The target was a SWIM-type domain-containing protein from a Candidatus Verstraetearchaeota archaeon: MRDYSENVEVLLKVREELERAGDLKAKVKELERRFGTRIIKGYEAAIEGCVKKYKFMPSGRVVWIVVGKEREYLVYPLTYCHCEDFYLNVVIRGKVEGCYHIFAQMIADILKKYDEVVADDGSFFKFIKEWKKVIV

The starting binder was a nanobody: QVKLQESGGGLVQPGESLTLSCAVSVRISDFNSMGWYRQAPGKQREMVASIFRNGNTNYLDSVKGRFTVSRDNTKNTVKLQMNSLKPEDTAIYYCNAAELKGYSAPQYWGQGTQVTVSS

In silico complex, binder last:
């Protein structure tokens, strides 16, 4: 079974490469050789406005959601996504380091191309409860 | 249809005050959060002040102590009192409201009002 710290190190390096790139789109195309279409789909989702950032105050807690074709997915930056691709291909099979939702959140955060919603900490549990109704 | 309309922007000198007002076409008590964002030319839009359903507020660090957000549920208005204005506060100010219901947290935006603080 793959060590999650190794995945995080790989994805962190990818993030650093994307942050330093003078042409992010060209760097994404270069990285396709390593990450396949997942990083391309991630870039496209970020550009198309599929990434949402929920910031809860005053705690500063952040929840990242990536809107997919059929549902929304909770993404923990660099580490986890609630999608089937992440479960099967990252966790179980160990074939890839992340799903396209991981790359979408990463790229959207770098480009600051996301919808941000600010909410109070007291609304957090209501938000998560409603989110679980849609996701599960 | 939810409509937000800002007013009160203008040109002022450093150290002066302005009050922005946002009129909302529906009952504002239904929103989880309301507040103000601003965007200067060539900059990303940033949250300036938020007021939540429970009355709690949150402010961008650079405006704390100078700006005060408030709402009037009876008049369906949200206001931003801006004191001790600085040239760095120059931006278009947008009124914002969010419902935070279900997985779709709809947001609503006003058209913006220009605030210019002379340098």
């Amino acid at each position: 079974m793959r060590d999650y710290s190794e995945n995080v190190e790989v994805l962190l390096k990818v993030r650093e490469e994307l942050e330093r790139a003078g042409d992010l789109k060209a760097k994404v195309k270069e990285l396709e050789r390593r990450f396949g279409t997942r990083i391309i789909k991630g870039y496209e989702a970020a550009i198309e406005g599929c990434v949402k950032k929920y910031k809860f105050m005053p705690s500063g807690r952040v929840v990242w959601i990536v809107v997919g074709k059929e549902r929304e997915y909770l993404v923990y930056p660099l580490t986890y996504c609630h999608c089937e691709d992440f479960y099967l291909n990252v966790v179980i099979r160990g074939k890839v380091e992340g799903c396209y939702h991981i790359f979408a959140q990463m790229i959207a955060d770098i480009l600051k191309k996301y919808d941000e919603v600010v909410a109070d900490d007291g609304s957090f549990f209501k938000f998560i409860k409603e989110w679980k109704k849609v996701i599960v | 249809q939810v409509k937000l309309q800002e007013s009160g922007g203008g040109l002022v000198q450093p150290g002066e005050s302005l009050t922005l007002s946002c009129a909302v076409s529906v009952r504002i008590s239904d929103f989880n959060s309301m507040g103000w964002y601003r965007q200067a030319p060539g900059k990303q839009r940033e949250m300036v002040a938020s007021i939540f359903r429970n009355g709690n507020t949150n402010y961008l660090d650079s405006v704390k102590g100078r700006f005060t957000v408030s709402r009037d549920n009876t008049k369906n208005t949200v206001k931003l009192q801006m004191n001790s204005l600085k040239p760095e506060d120059t931006a278009i100010y947008y009124c914002n409201a969010a419902e935070l219901k279900g997985y779709s947290a709809p947001q609503y935006w006003g058209q913006g009002t220009q605030v210019t603080v002379s340098s």

The site centred on the target's Glu116 to Asp120 strand, with Tyr54 and Met57 on another strand and Phe127 and Val134 on a helix. Residues are numbered sequentially along each chain, not by an antibody scheme, and every swap was in the binder. Structures and outcomes alike were computed, and no binding was measured.

Round 1 combined p.Asn32Arg, p.Phe52Leu and p.Gln107His. Asn32 in CDR1 had hydrogen-bonded to target Asp120, Phe52 in CDR2 had packed against target Met57 and Val118 to Asp120, and Gln107 in CDR3 had bonded to the target's Glu116 backbone. The variant came out far behind the start in the prediction. It had no reliable placement, perhaps because several anchors changed together.

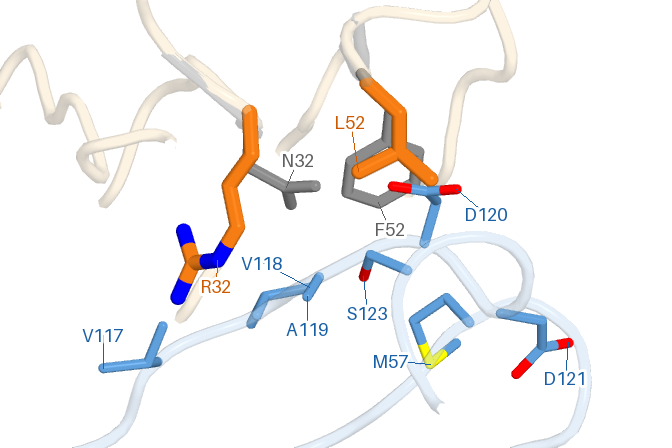
p.Asn32Arg and p.Phe52Leu overlaid on the earlier pose near target Met57 and Asp120, with old side chains gray, new ones orange and target residues blue. The close-ups each come from a single predicted structure, whose polar contacts are dashed; the text follows the consensus of the predictions, so the two can differ.

Round 2 made the CDR3 swaps p.Glu99Val, p.Tyr103Arg and p.Gln107Asn. Glu99 had lacked a steady partner, Tyr103 had rested on target Val134, and Gln107 had touched target Glu116 and Val117. The modelled interface improved, and all three swaps entered the running best. Arg103 made a backbone hydrogen bond with target Glu72, while the shorter Asn107 kept its predecessor's contacts and added a bond to target Asp115. Val99 made no lasting contact. A more positive loop may have suited this acidic surface, though no swap was isolated.

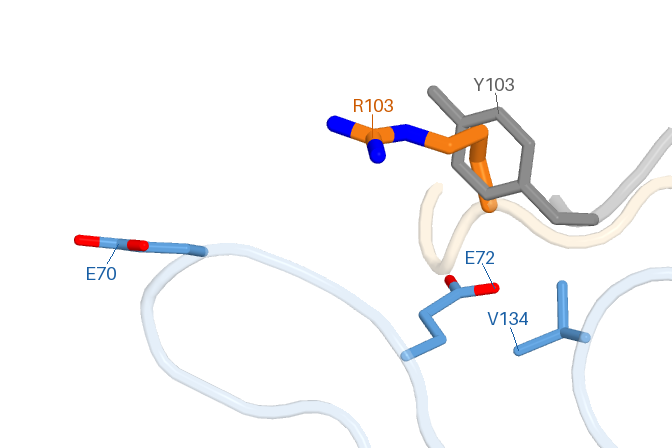
p.Tyr103Arg beside target Glu70, Glu72 and Val134.

Round 3 tried p.Ser33Ala, p.Phe52Leu and p.Arg103Tyr. Ser33 in CDR1 had bonded to the target's Val118 backbone, with Phe52 on the same strand and Arg103 at target Glu72. This design greatly underperformed the running best in silico, finding no dependable pose. Tyrosine at 103 had been compatible with docking at the start, so the lost hydroxyl and the lost ring at 52 were likelier causes.

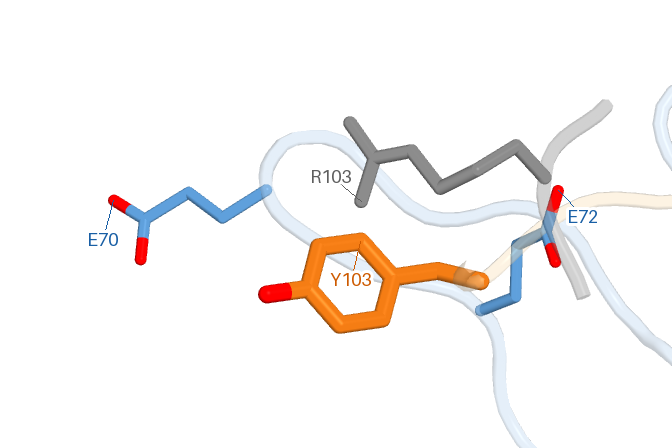
p.Arg103Tyr overlaid on the earlier pose near target Glu70 and Glu72.

Round 4 brought p.Phe52Asp, p.Asn56Lys and p.Leu100Met. Phe52 had covered target Val118 to Asp120, Asn56 in CDR2 had bonded to that aspartate, and Leu100 in CDR3 had packed on target Tyr54 and Ala119. The modelled interface deteriorated sharply, leaving the docking uncertain. A carboxylate at 52 would plausibly both lose nonpolar packing and repel target Asp120.

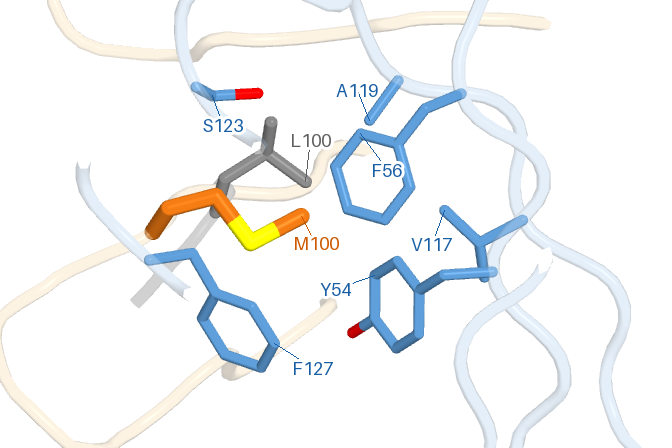
p.Leu100Met among target Tyr54, Ala119 and Phe127.

In round 5 came p.Ser33Asp, p.Ala98Arg and p.Leu100Phe. The old residues had met the target's Val118 backbone, Val117, and Tyr54 with Ala119, respectively. The prediction put the variant far behind, with no credible pose. Each replacement was bulkier, so crowding against the strands was one possibility.

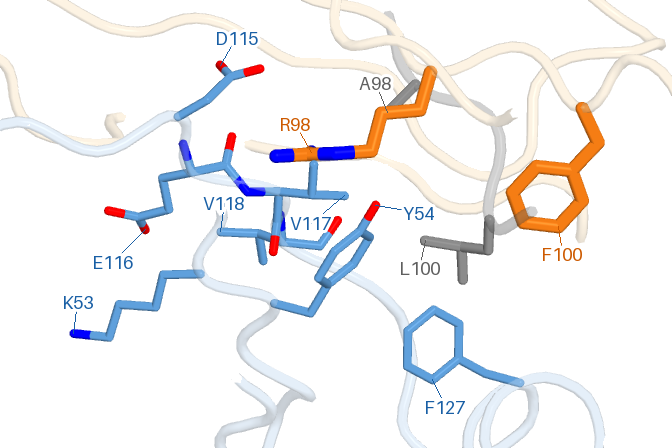
p.Leu100Phe and p.Ala98Arg overlaid on the earlier pose near target Tyr54 and Val117.

Round 6 joined p.Ser50Asp, p.Phe52Met and p.Arg103Lys. Ser50 in CDR2 had grazed target Val118, Phe52 had packed on it, and Arg103 had bonded to target Glu72. In silico the result underperformed badly and could not be placed with confidence. Lysine preserved the charge at 103, but flexible methionine may have been a poor substitute for a flat ring, and Asp50 would have put charge beside a nonpolar residue.

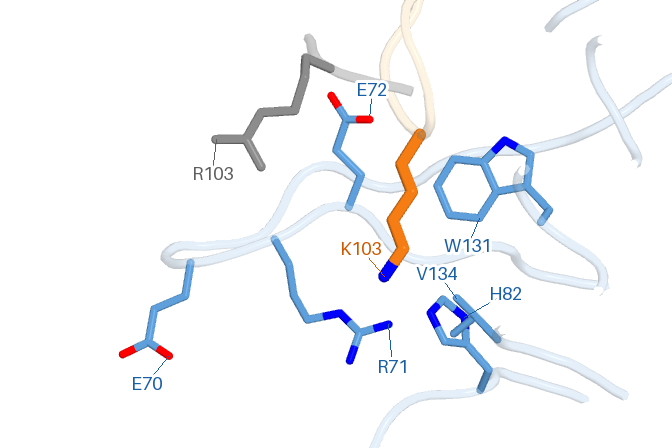
p.Arg103Lys overlaid on the earlier pose near target Glu70, Glu72 and Trp131.

Round 7 introduced p.Phe52Lys, p.Leu100Gln and p.Ser104Asn. Phe52 and Leu100 had both packed on target Ala119 and other residues, while Ser104 in CDR3 had a backbone bond with target Glu72. The design came out far behind in the prediction. No settled complex emerged, possibly because two hydrophobic anchors had turned polar.

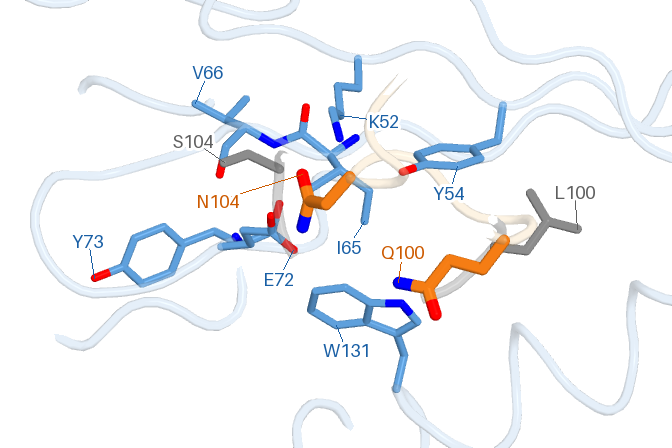
p.Leu100Gln and p.Ser104Asn overlaid on the earlier pose near target Tyr54 and Glu72.

Round 8 tested p.Arg103Ile, p.Ala105Glu and p.Asn107Lys in CDR3. Arg103 had bonded to target Glu72, Ala105 had brushed target Lys52, and Asn107 had held target Asp115 to Val117. A steep deterioration of the modelled interface followed, with no trustworthy pose. Although Glu105 and Lys107 seemed to offer complementary charges, their length may have disrupted a close fit.

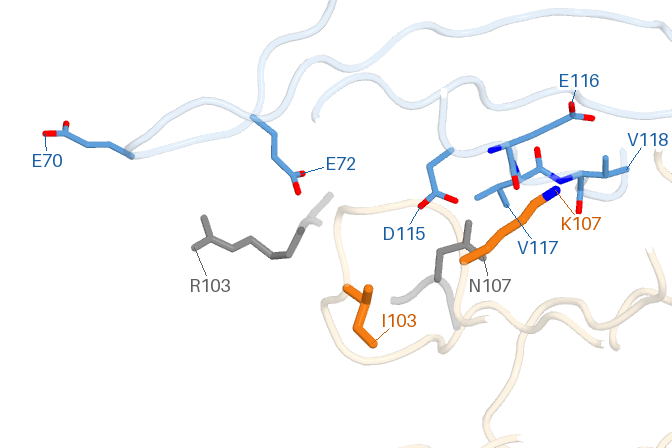
p.Arg103Ile and p.Asn107Lys overlaid on the earlier pose near target Glu72 and Asp115.

Round 9 comprised p.Ser33Leu, p.Asn54Asp and p.Gly102Tyr. Ser33 had bonded to the target's Val118 backbone, Asn54 in CDR2 to target Asp120, and Gly102 in CDR3 had skimmed target Glu72, Glu130 and Trp131. The variant underperformed by a wide margin in silico, and its position was unresolved. Leucine had no hydroxyl to offer, and Asp54 would have faced a like charge; either could have contributed.

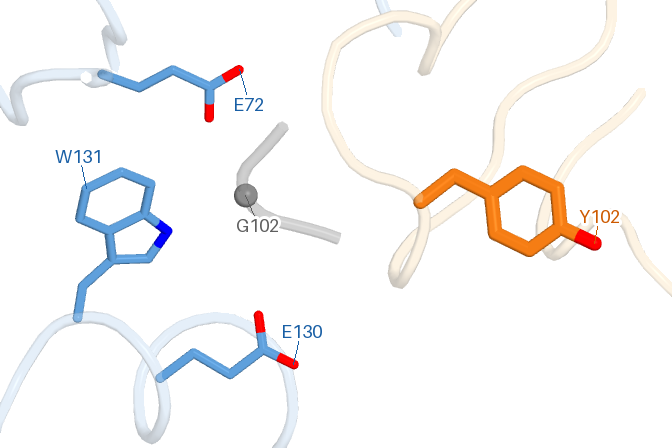
p.Gly102Tyr overlaid on the earlier pose near target Glu72, Glu130 and Trp131.

Round 10 applied p.Asn56Gln, p.Ser104Tyr and p.Ala105Gln. Asn56 had bonded to target Asp120, Ser104 to target Glu72, and Ala105 had lain lightly against target Lys52. The prediction came out about level, and the swaps were not kept. Gln56 only grazed Asp120, Gln105 still brushed Lys52, and Tyr104 packed on target Val67. New packing may have offset the lost hydrogen bonds.

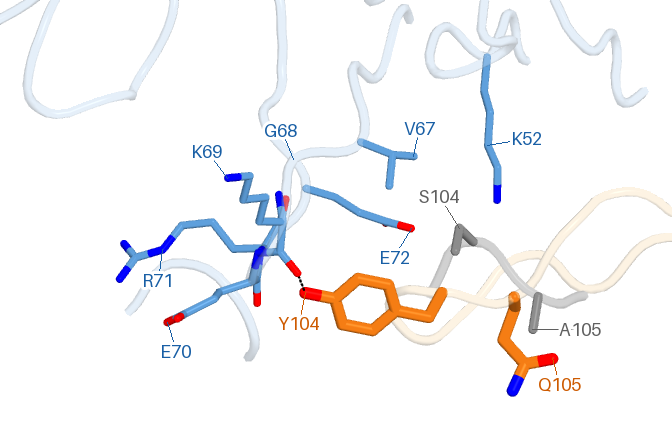
p.Ser104Tyr and p.Ala105Gln near target Lys52, Val67 and Glu72.

Round 11 made one CDR3 swap, p.Pro106Leu, where proline had scarcely touched target Lys52. The design came out far ahead in the prediction and became the running best. Leu106 had no steady target contact, yet the binder's framework Tyr37 now bonded to and packed on target Glu116, and Arg103 packed on target Glu130. Removing proline's backbone constraint probably let the loop settle differently.

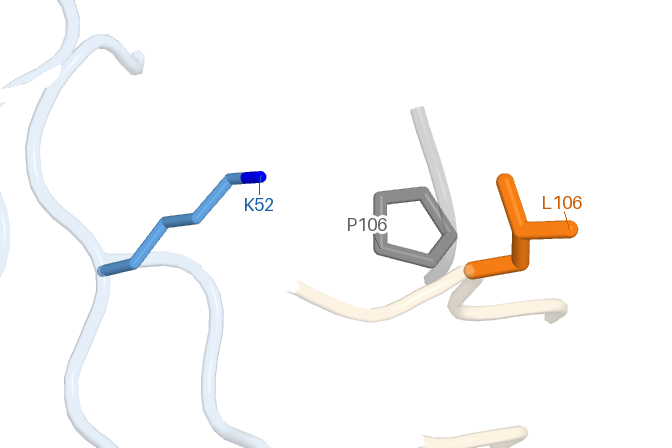
p.Pro106Leu near target Lys52.

Round 12 changed the neighbour, with p.Ala105Val. In the running best, alanine had packed on target Tyr54 and Val117 and made a backbone bond with Tyr54. The modelled interface deteriorated severely. Val105 packed on target Tyr54 and Phe127 without that bond. The binder also lost the Tyr37 and Asn107 bonds to target Glu116, and Leu100's packing on Tyr54. New contacts from binder Asn32 to target Ser123, and from binder Tyr37 and Met47 to target Val118, did not compensate. Glutamine had been tolerated here before p.Pro106Leu, so the trouble may have been valine's branching or a snugger fit in the rearranged loop.

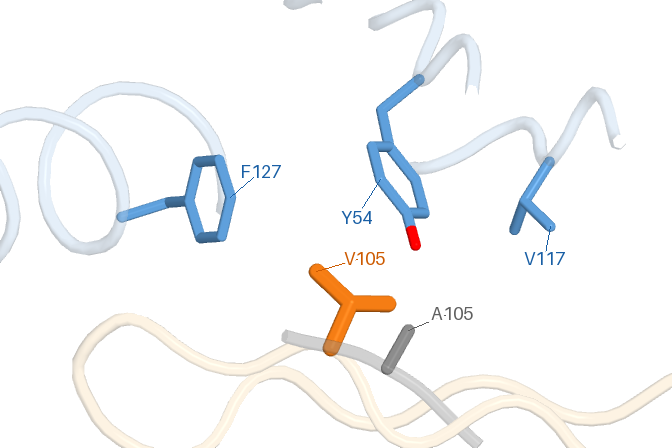
p.Ala105Val among target Tyr54, Val117 and Phe127.

Round 13 grouped p.Phe52Arg, p.Arg103Val and p.Ser104Val. Phe52 had covered target Met57 and Val118 to Asp120, Arg103 had lain along target Glu130, Trp131 and Val134, and Ser104 had made only glancing contacts. The variant fell far behind in the prediction, without a convincing pose. Losing the ring and arginine's long reach may have loosened both the strand and helix contacts.

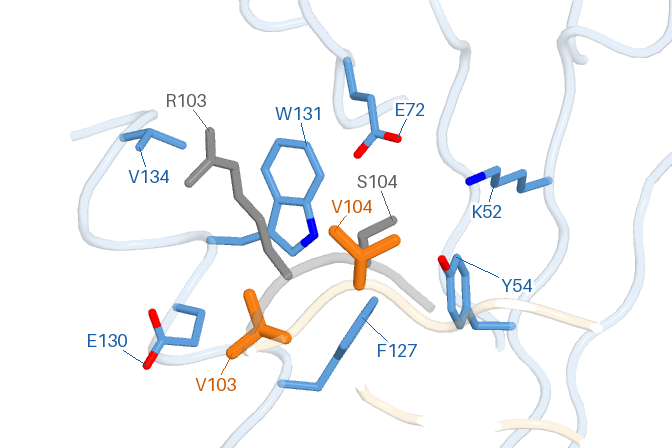
p.Arg103Val and p.Ser104Val overlaid on the earlier pose near target Glu130, Trp131 and Val134.

Round 14 combined p.Phe52Arg, p.Gly102Asn and p.Ser104Tyr. Phe52 had held the same patch, Gly102 had grazed target Phe127 and Glu130, and Ser104 had brushed target Tyr54 and nearby residues. This design heavily underperformed in silico, and no firm placement was found. Since Tyr104 had been tolerated earlier and Arg103 remained, suspicion fell mainly on losing Phe52.

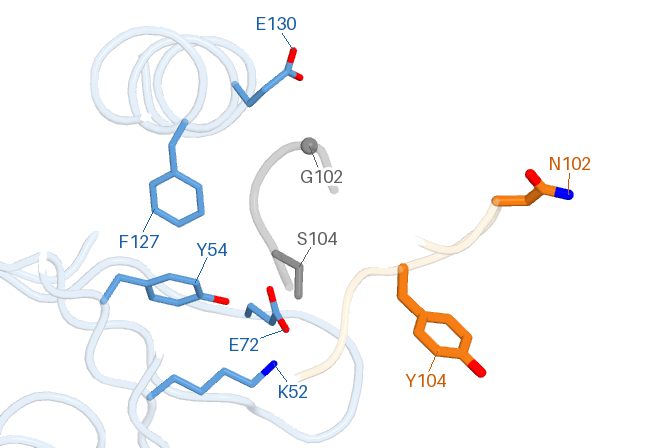
p.Ser104Tyr and p.Gly102Asn overlaid on the earlier pose near target Tyr54, Phe127 and Glu130.

Round 15 tried p.Gly102Ser alone, where glycine had lightly touched target Phe127 and Glu130. The modelled interface held about steady, and the running best stood. Ser102 packed on Glu130, suggesting room for a small side chain but little benefit.

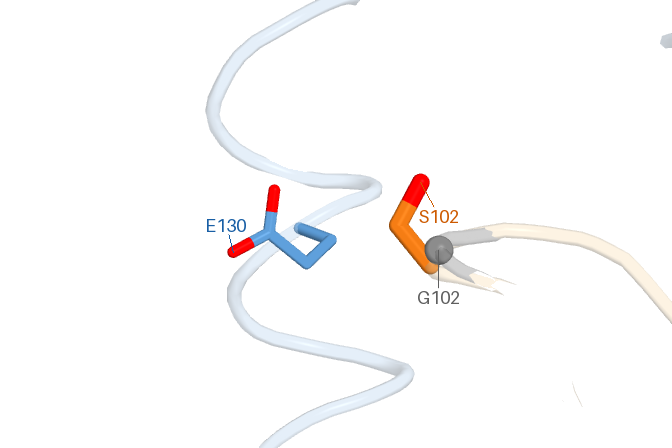
p.Gly102Ser beside target Glu130.

The overall best was the round 11 design, carrying p.Glu99Val, p.Tyr103Arg, p.Pro106Leu and p.Gln107Asn. It came out far ahead of the start, with moderate confidence in its predicted interface.

Its sequence was: QVKLQESGGGLVQPGESLTLSCAVSVRISDFNSMGWYRQAPGKQREMVASIFRNGNTNYLDSVKGRFTVSRDNTKNTVKLQMNSLKPEDTAIYYCNAAVLKGRSALNYWGQGTQVTVSS

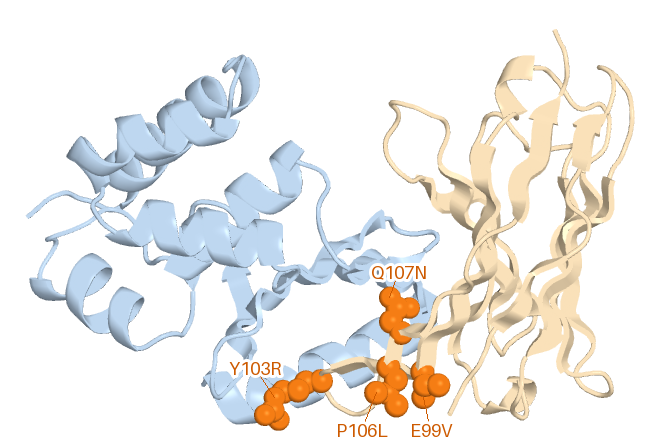
The final complex, with the target pale blue, the binder pale orange and the changed side chains as orange spheres.

The predictions favored a binder that gripped the target's Asp115 to Asp120 strand through hydrogen bonds from Ser33, Tyr37 and Asn107, with aromatic Phe52 over target Met57 and Val118. In CDR3 they favored hydrophobic Leu100 and small Ala105 against target Tyr54, long Arg103 along the helix, and leucine over proline at 106. They disfavored valine at 105 and every combination that replaced Ser33, Phe52 or Leu100, although those positions were never changed alone.